Design review of a nanobody against an actinomycete TfoX/Sxy family protein

The target is a TfoX/Sxy family protein from Actinomycetes, or possibly one domain of it.

Target sequence: MVYSEDLADRVRATLGPRTPFDERKMFGGLAFLVGMRMAVAVAGNDLMVRVGTDGLAAALDRGAGPMAMGGRTMSGWVLVDGAQVADPDDLDAWLTTGVEVARAEPPRSPR

Starting nanobody (VHH) sequence: QVQLQESGGGLVQPGGSLRLSCAASGRTGDMVPASWFRQAPGKEREFVAVASFTYGVTFYADSVQGRFTVSRDDAKNTVYLQMNSLKPEDTAVYYCAIRFRTSSGRSKRYWGQGTQVTVSS

The predicted pose of the binder on its target:
């Protein structure tokens, strides 16, 4: 599976001026990490956004969909169709959400 | 211009049911998500339910899970909230909020004026 390099380039261009980030290739996608936590990822033509368990309802209300993997819903993540982020302001808003949530989540035990 | 009108509120006894409607009028695009919120006197507005029509899923606040159901009728441009097994703590003004997608691919959220639901013996 491949991911949209065009969307990935747009993510880089939006995040780069604002915050340090790392990239990690994953099966079927490209993850963007702020600190040690994934904030967003590009999968196919779509954007995955970390919203946290408390942010799920608000994200769905904004038009995002549930994120499922291996037949189960991934709590704290949503999928945003690429068309919903065609506008740069909409992309920026979703990236801001993912970054802020990734920074705000409590540290987990080391693994 | 889009306008939302809620209806179906009223006084009901505990254990009763009500069906709220939220009808959209004006120039609308595709209805993306629809949500219900409620506000009791002296409290902040709280989330009740959201339906993501694009992805075919719904999500409910814990306090209403299993009792409330969101649905829509696309032909009437109307969203519904079926409320069963009502409790006094469900007493509030209920608001619908619907996003409509424009031709540019963006969406805009509209609010109704609210409808009162009172659950009392």
């Amino acid at each position: 599976m491949v991911y949209s390099e065009d969307l990935a380039d747009r993510v880089r261009a939006t995040l780069g001026p604002r915050t340090p980030f790392d990239e990690r290739k994953m099966f079927g996608g490209l993850a963007f990490l702020v600190g040690m936590r994934m904030a967003v990822a590009v999968a196919g033509n779509d954007l995955m956004v970390r919203v946290g368990t408390d942010g799920l309802a608000a994200a769905l209300d904004r038009g995002a969909g549930p994120m499922a993997m291996g037949g189960r819903t991934m709590s704290g993540w949503v999928l945003v169709d690429g068309a919903q982020v065609a506008d740069p302001d909409d992309l920026d808003a979703w990236l801001t959400t993912g970054v802020e949530v990734a920074r705000a989540e409590p540290p987990r035990s080391p693994r | 211009q889009v306008q939302l009108q809620e209806s179906g509120g009223g006084l009901v006894q505990p254990g009763g049911s009500l069906r709220l409607s939220c009808a959209a009028s004006g120039r609308t695009g595709d209805m993306v998500p629809a949500s219900w919120f409620r506000q009791a006197p002296g409290k902040e507005r709280e989330f009740v339910a959201v339906a993501s029509f694009t992805y075919g899923v719904t999500f409910y606040a814990d306090s209403v899970q299993g009792r409330f159901t969101v649905s829509r009728d696309d032909a009437k441009n109307t969203v519904y909230l079926q409320m069963n097994s009502l409790k006094p703590e469900d007493t509030a003004v209920y608001y619908c909020a619907i996003r409509f997608r424009t031709s540019s691919g963006r969406s805009k959220r509209y609010w109704g004026q609210g409808t009162q639901v009172t659950v009392s013996s």

Residues are numbered sequentially along each chain, not by an antibody scheme. The site on the target runs from a helix bearing Leu56, Ala57, Leu60, Asp61 and Arg62 into a loop from Gly63 to Pro66. It also takes in Leu79, Gln84 and an acidic cluster of Asp87, Asp89 and Asp90. Every structure and binding outcome here is computed, not measured.

In the starting binder, framework Phe47 and the CDR2 residues Val50, Tyr55, Val57 and Phe59 cover the target's helix and loop. Binder Pro33, Ser35, Arg99 and Arg109 gather around target Asp61, while binder Arg106 reaches the acidic cluster. Each design is compared with the parent sequence, meaning the best one so far.

For R106Y, predicted binding to the target is lower. In the parent, this CDR3 arginine lies against target Asp87 and forms salt bridges with Asp87 and Asp90. Tyrosine has no positive charge to offer them, and the variant cannot be placed reliably on the target. The parent sequence stays.

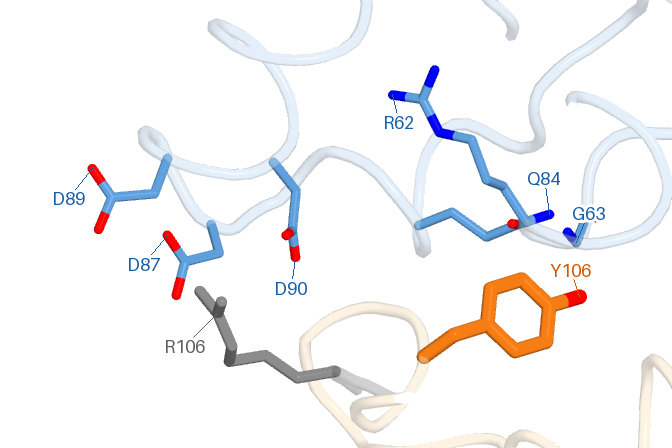
R106Y laid onto the earlier design's pose near target Asp87, Asp89 and Asp90, with the old side chain gray, the new one orange and target residues blue. In every panel, a dashed line is a polar contact in that particular model; only those that persist from model to model count as bonds in the text.

F59M is predicted to make the binder more potent. Methionine touches the same target residues as phenylalanine did: Leu56, Ala57 and Leu60. The contacts therefore do not explain the gain, though a flexible chain may fit this hydrophobic helix face better than a rigid ring. F59M enters the parent sequence.

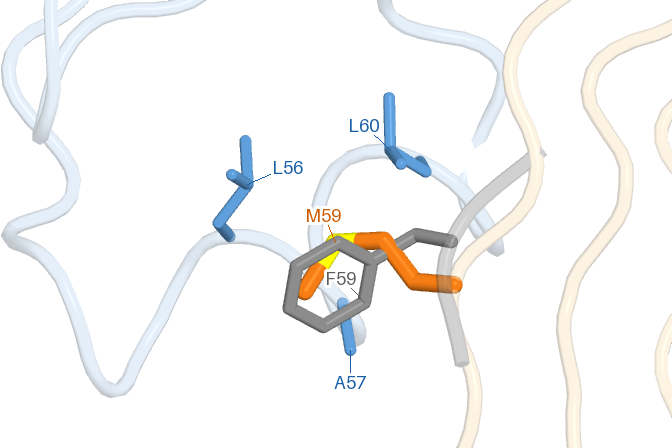
F59M beside target Leu56, Ala57 and Leu60.

S52N with R106Y likely disfavors complex formation. Binder Ser52 only grazed target Ala64, and asparagine does little more along Gly63 to Gly65. Tyr106 gives up the salt bridges and hydrogen-bonds to target Asp81 and Gln84, while binder Arg101 pairs with Asp81. Elsewhere, binder Val50 loses target Ala57, and binder Arg99 loses both Arg62 and its hydrogen bond to the Asp61 backbone. The new polar contacts apparently fail to compensate, and neither substitution is kept.

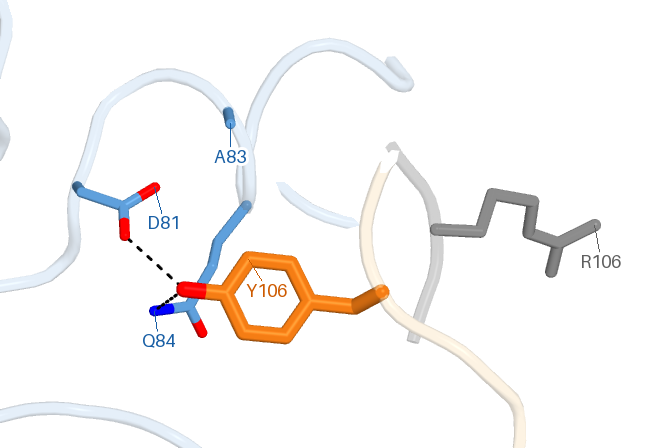
R106Y near target Asp81, Ala83 and Gln84, with the old binder laid onto the new pose.

The design combining T54I and R106Y underperforms the parent in the prediction. Neither threonine nor isoleucine at binder position 54 makes lasting contact here. Tyr106 rests on target Gly63 and Gln84, binder Arg101 again pairs with Asp81, and binder Arg99 moves its hydrogen bond from the backbone of Asp61 to that of Arg62. Losing the Arg106 salt bridges is the likeliest cause, and the parent is retained.

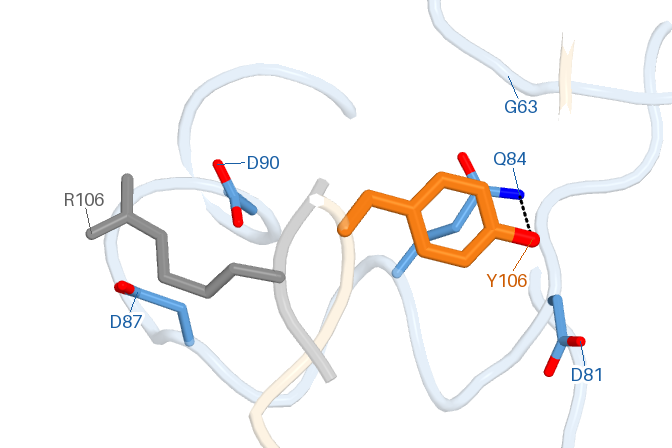
R106Y with target Gly63, Asp81, Gln84, Asp87 and Asp90.

With R106N, the computed affinity falls. Asparagine is short and neutral, and it merely brushes target Ala83 and Gln84 in place of bridging to Asp87 and Asp90. Since a small polar residue also falls short, the missing charge and reach seem to matter more than tyrosine's bulk. Arg106 stays.

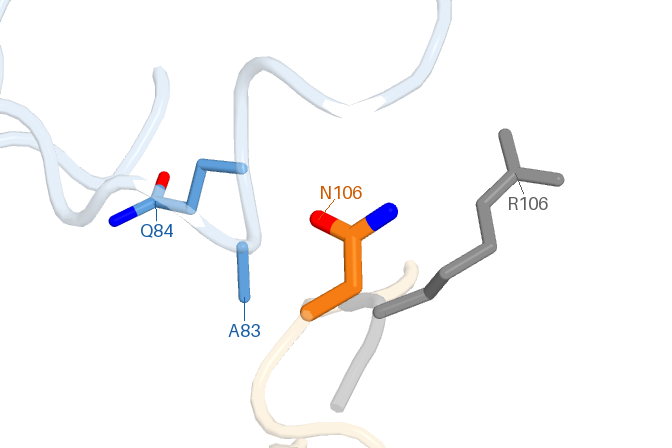
R106N near target Ala83 and Gln84, with the old binder laid onto the new pose.

The modelled interaction benefits from P33A with S52N. In the parent, CDR1 Pro33 lies against target Gly63, whereas alanine sits against Asp61. Asn52 now hydrogen-bonds to the backbone of target Leu60 and Ala64, which its amide can probably reach more easily than serine's hydroxyl. Binder Arg99 also gains a salt bridge with Asp61. Asn52 made no such bonds in the design with R106Y, so its surroundings appear to matter. The credit cannot be divided, and both substitutions are carried forward.

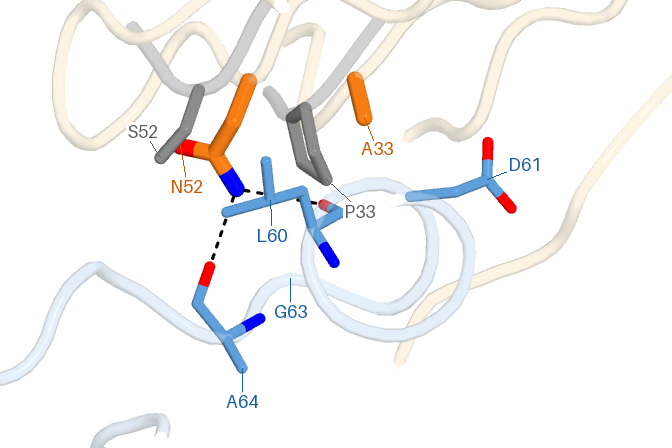
P33A and S52N with target Leu60, Asp61, Gly63 and Ala64.

For K108E, predicted binding holds about steady. Neither lysine nor glutamate at this CDR3 position engages the target consistently, which probably explains why a charge reversal is tolerated so close in sequence to Arg106. The parent keeps Lys108.

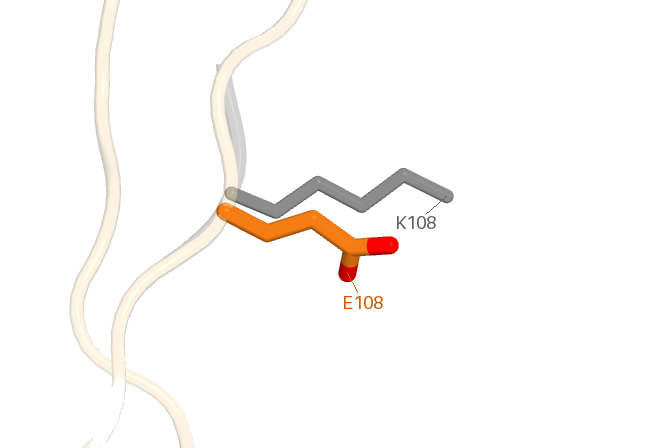
K108E, with no target residue close enough to be drawn.

D30S with R106Y is expected to leave the binder far less potent. Binder position 30 makes no sustained contact as either aspartate or serine. Tyr106 lies against target Gly63 and Gln84 and hydrogen-bonds to the latter, an apparently poor exchange for the salt bridges. The pair is set aside.

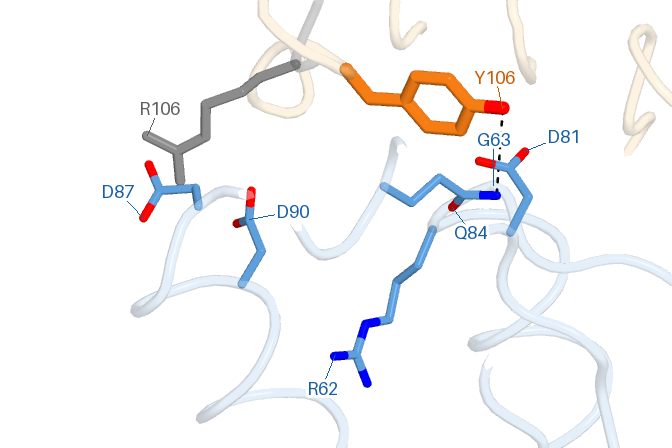
R106Y with target Arg62, Gly63, Asp81, Gln84, Asp87 and Asp90.

R106Y alone on this parent likely disfavors complex formation strongly. The tyrosine makes the same Gly63 and Gln84 contacts as in the preceding design, so D30S is not needed to produce a large loss. The parent is unchanged.

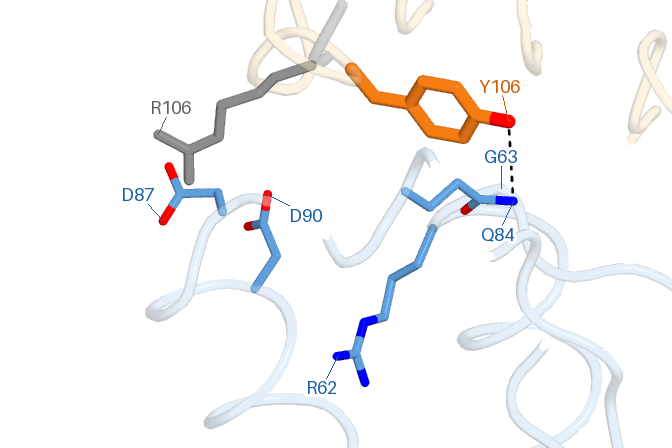
R106Y with target Arg62, Gly63, Gln84, Asp87 and Asp90.

S107F is predicted to outperform the parent. Binder Ser107 hardly reached target Arg62, but phenylalanine settles against Gly63 and Gln84, and binder Arg99 adds packing against Asp61. Glycine has no side chain, so it plausibly leaves backbone exposed for a flat ring to cover. Tyr106 reached this same patch, but a ring at position 107 does so without displacing Arg106. S107F joins the parent sequence.

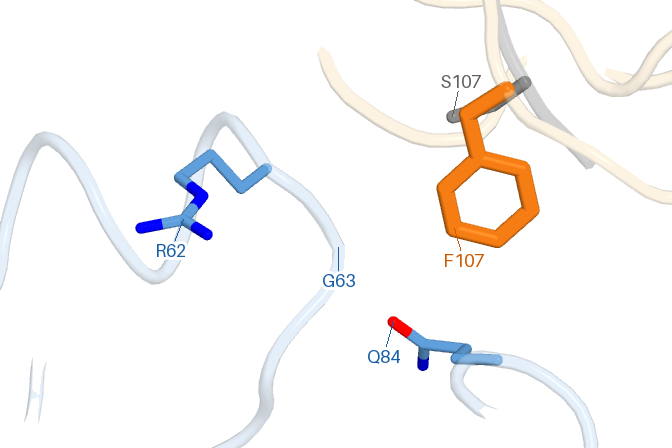
S107F beside target Arg62, Gly63 and Gln84.

With M59F and F107S, the computed affinity falls sharply. Binder Phe59 touches target Leu56 and Ala57 but misses Leu60, which methionine reached. Ser107 gives up Gly63 and Gln84 for a glancing contact with Arg62, and binder Arg99 loses its packing against Asp61. Each reversion undoes a separately predicted gain, so both probably contribute. Met59 and Phe107 remain.

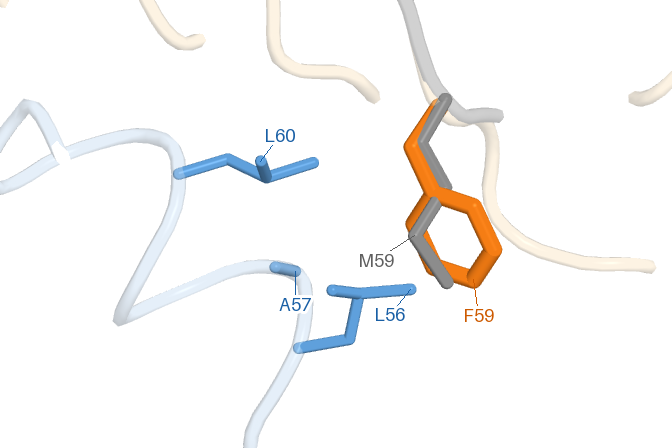
M59F beside target Leu56, Ala57 and Leu60.

The modelled interaction suffers greatly when R106Y is made on the parent carrying Phe107. The salt bridges to target Asp87 and Asp90 disappear, and tyrosine finds no stable partner, perhaps because Phe107 already occupies the Gly63 and Gln84 patch. Arg106 is retained.

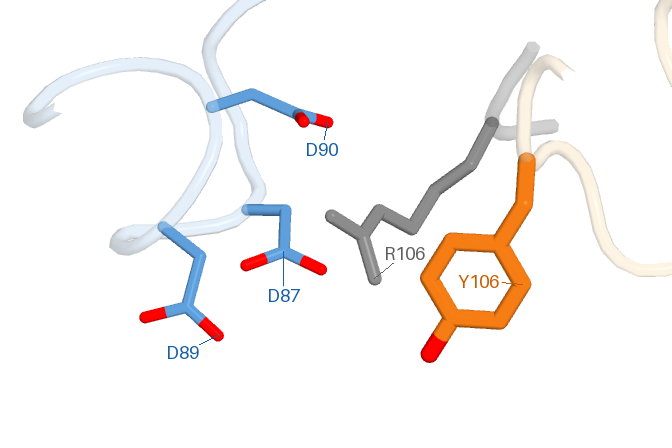
R106Y near target Asp87, Asp89 and Asp90.

For S35N with V57I, predicted binding is much lower. In the parent, binder Ser35 hydrogen-bonds to target Asp61, and binder Val57 rests on Pro66. Both replacements are larger and could crowd these contacts, but the variant has no dependable pose to show which is responsible. Neither is adopted.

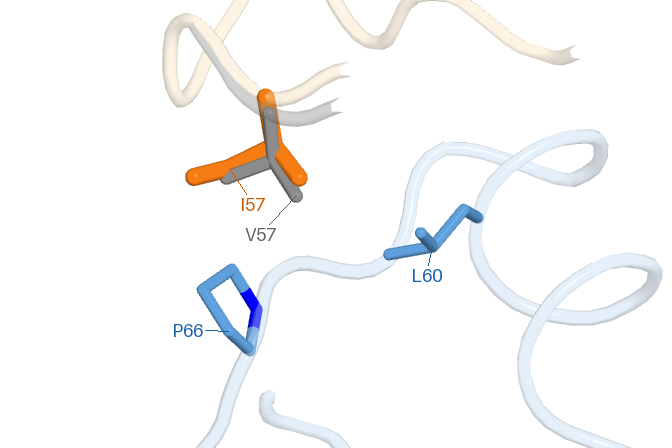
V57I near target Leu60 and Pro66.

A34K with S35R is predicted to make the binder much less potent. Binder Ala34 only skims target Asp61, while Ser35 hydrogen-bonds to it. Positive charges might seem suited to an aspartate, but binder Arg99 and Arg109 already pair with it, and more long, cationic side chains may crowd and repel them. No reliable pose emerges to check this, and the parent stands.

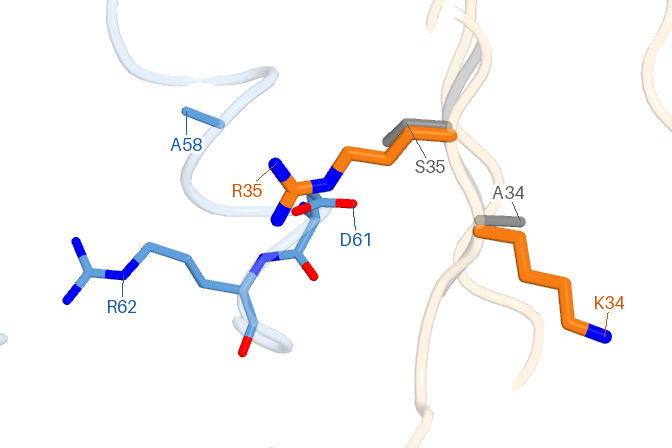
A34K and S35R laid onto the earlier design's pose near target Ala58, Asp61 and Arg62.

V32I with T54I likely favors complex formation. Binder position 32 just grazes target Gly63 as either valine or isoleucine. Ile54 packs against Gly63, where threonine had no lasting contact, suggesting that more nonpolar cover suits this loop. However, Ile54 made no such contact in the earlier design with R106Y, and neither substitution is tested alone. Both are carried forward.

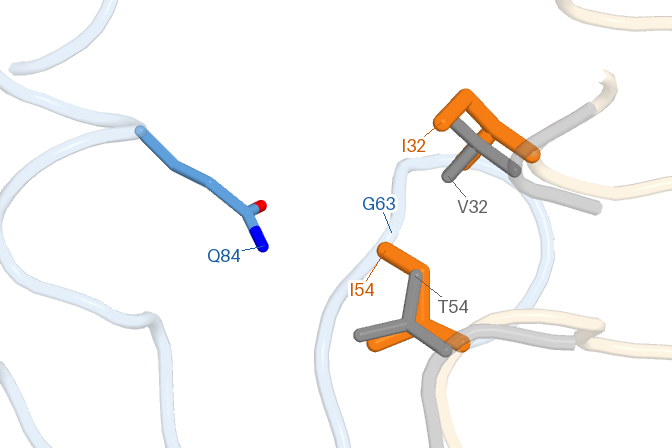
V32I and T54I near target Gly63 and Gln84.

The design with R99I and F107Y falls far below the parent in the prediction. Binder Arg99 had packed against target Asp61 and Arg62, forming a salt bridge and a backbone hydrogen bond with Asp61. Isoleucine's side chain can make neither bond. Tyrosine adds a hydroxyl to the ring that covered Gly63 and Gln84. Losing Arg99 is the more plausible cause, but the substitutions are not separated and the pose is uncertain. The parent is kept.

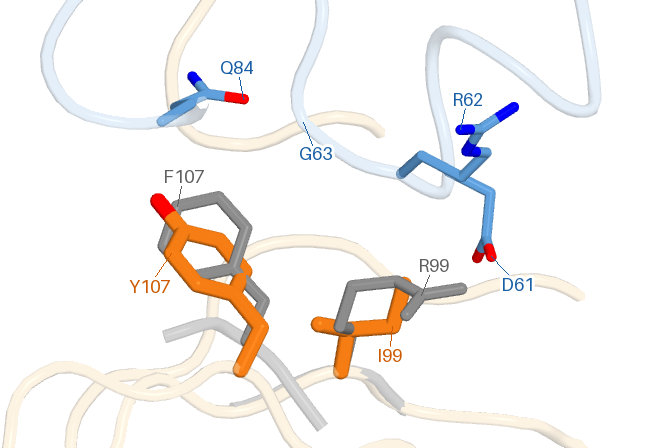
R99I and F107Y laid onto the earlier design's pose near target Asp61, Arg62, Gly63 and Gln84.

The best design overall carries V32I, P33A, S52N, T54I, F59M and S107F. It is predicted to bind far better than the starting nanobody, and its interface is modelled with confidence.

Final sequence: QVQLQESGGGLVQPGGSLRLSCAASGRTGDMIAASWFRQAPGKEREFVAVANFIYGVTMYADSVQGRFTVSRDDAKNTVYLQMNSLKPEDTAVYYCAIRFRTSSGRFKRYWGQGTQVTVSS

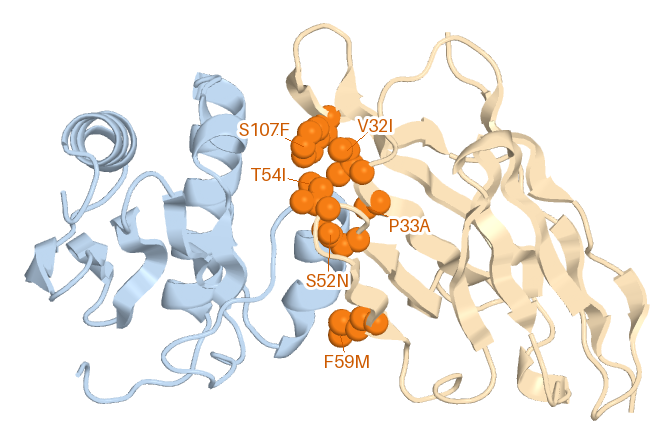
The whole final complex, with the target pale blue, the binder pale orange and side chains that differ from the start as orange spheres.

The predictions favor a binder that meets the target's aspartates with well-placed polar and positive side chains. Target Asp61 is held by binder Ser35, Arg99 and Arg109, with Ala33 alongside. Target Asp87 and Asp90 call for the long, charged side chain of Arg106, the best-supported requirement here.

Around these anchors, the predictions favor close nonpolar cover. Binder Met59, with Phe47 and Val50, suits the helix face of Leu56, Ala57 and Leu60. Binder Phe107 covers Gly63 and Gln84, while Ile54, Tyr55 and Val57 line the loop from Gly63 to Pro66. An amide at binder position 52 can bond to the backbone of Leu60 and Ala64.

The predictions argue most clearly against tyrosine or asparagine at binder position 106. On evidence from paired substitutions only, they also discourage enlarging Ser35 or making position 99 hydrophobic. Position 108 tolerates a charge reversal but shows no predicted gain from it.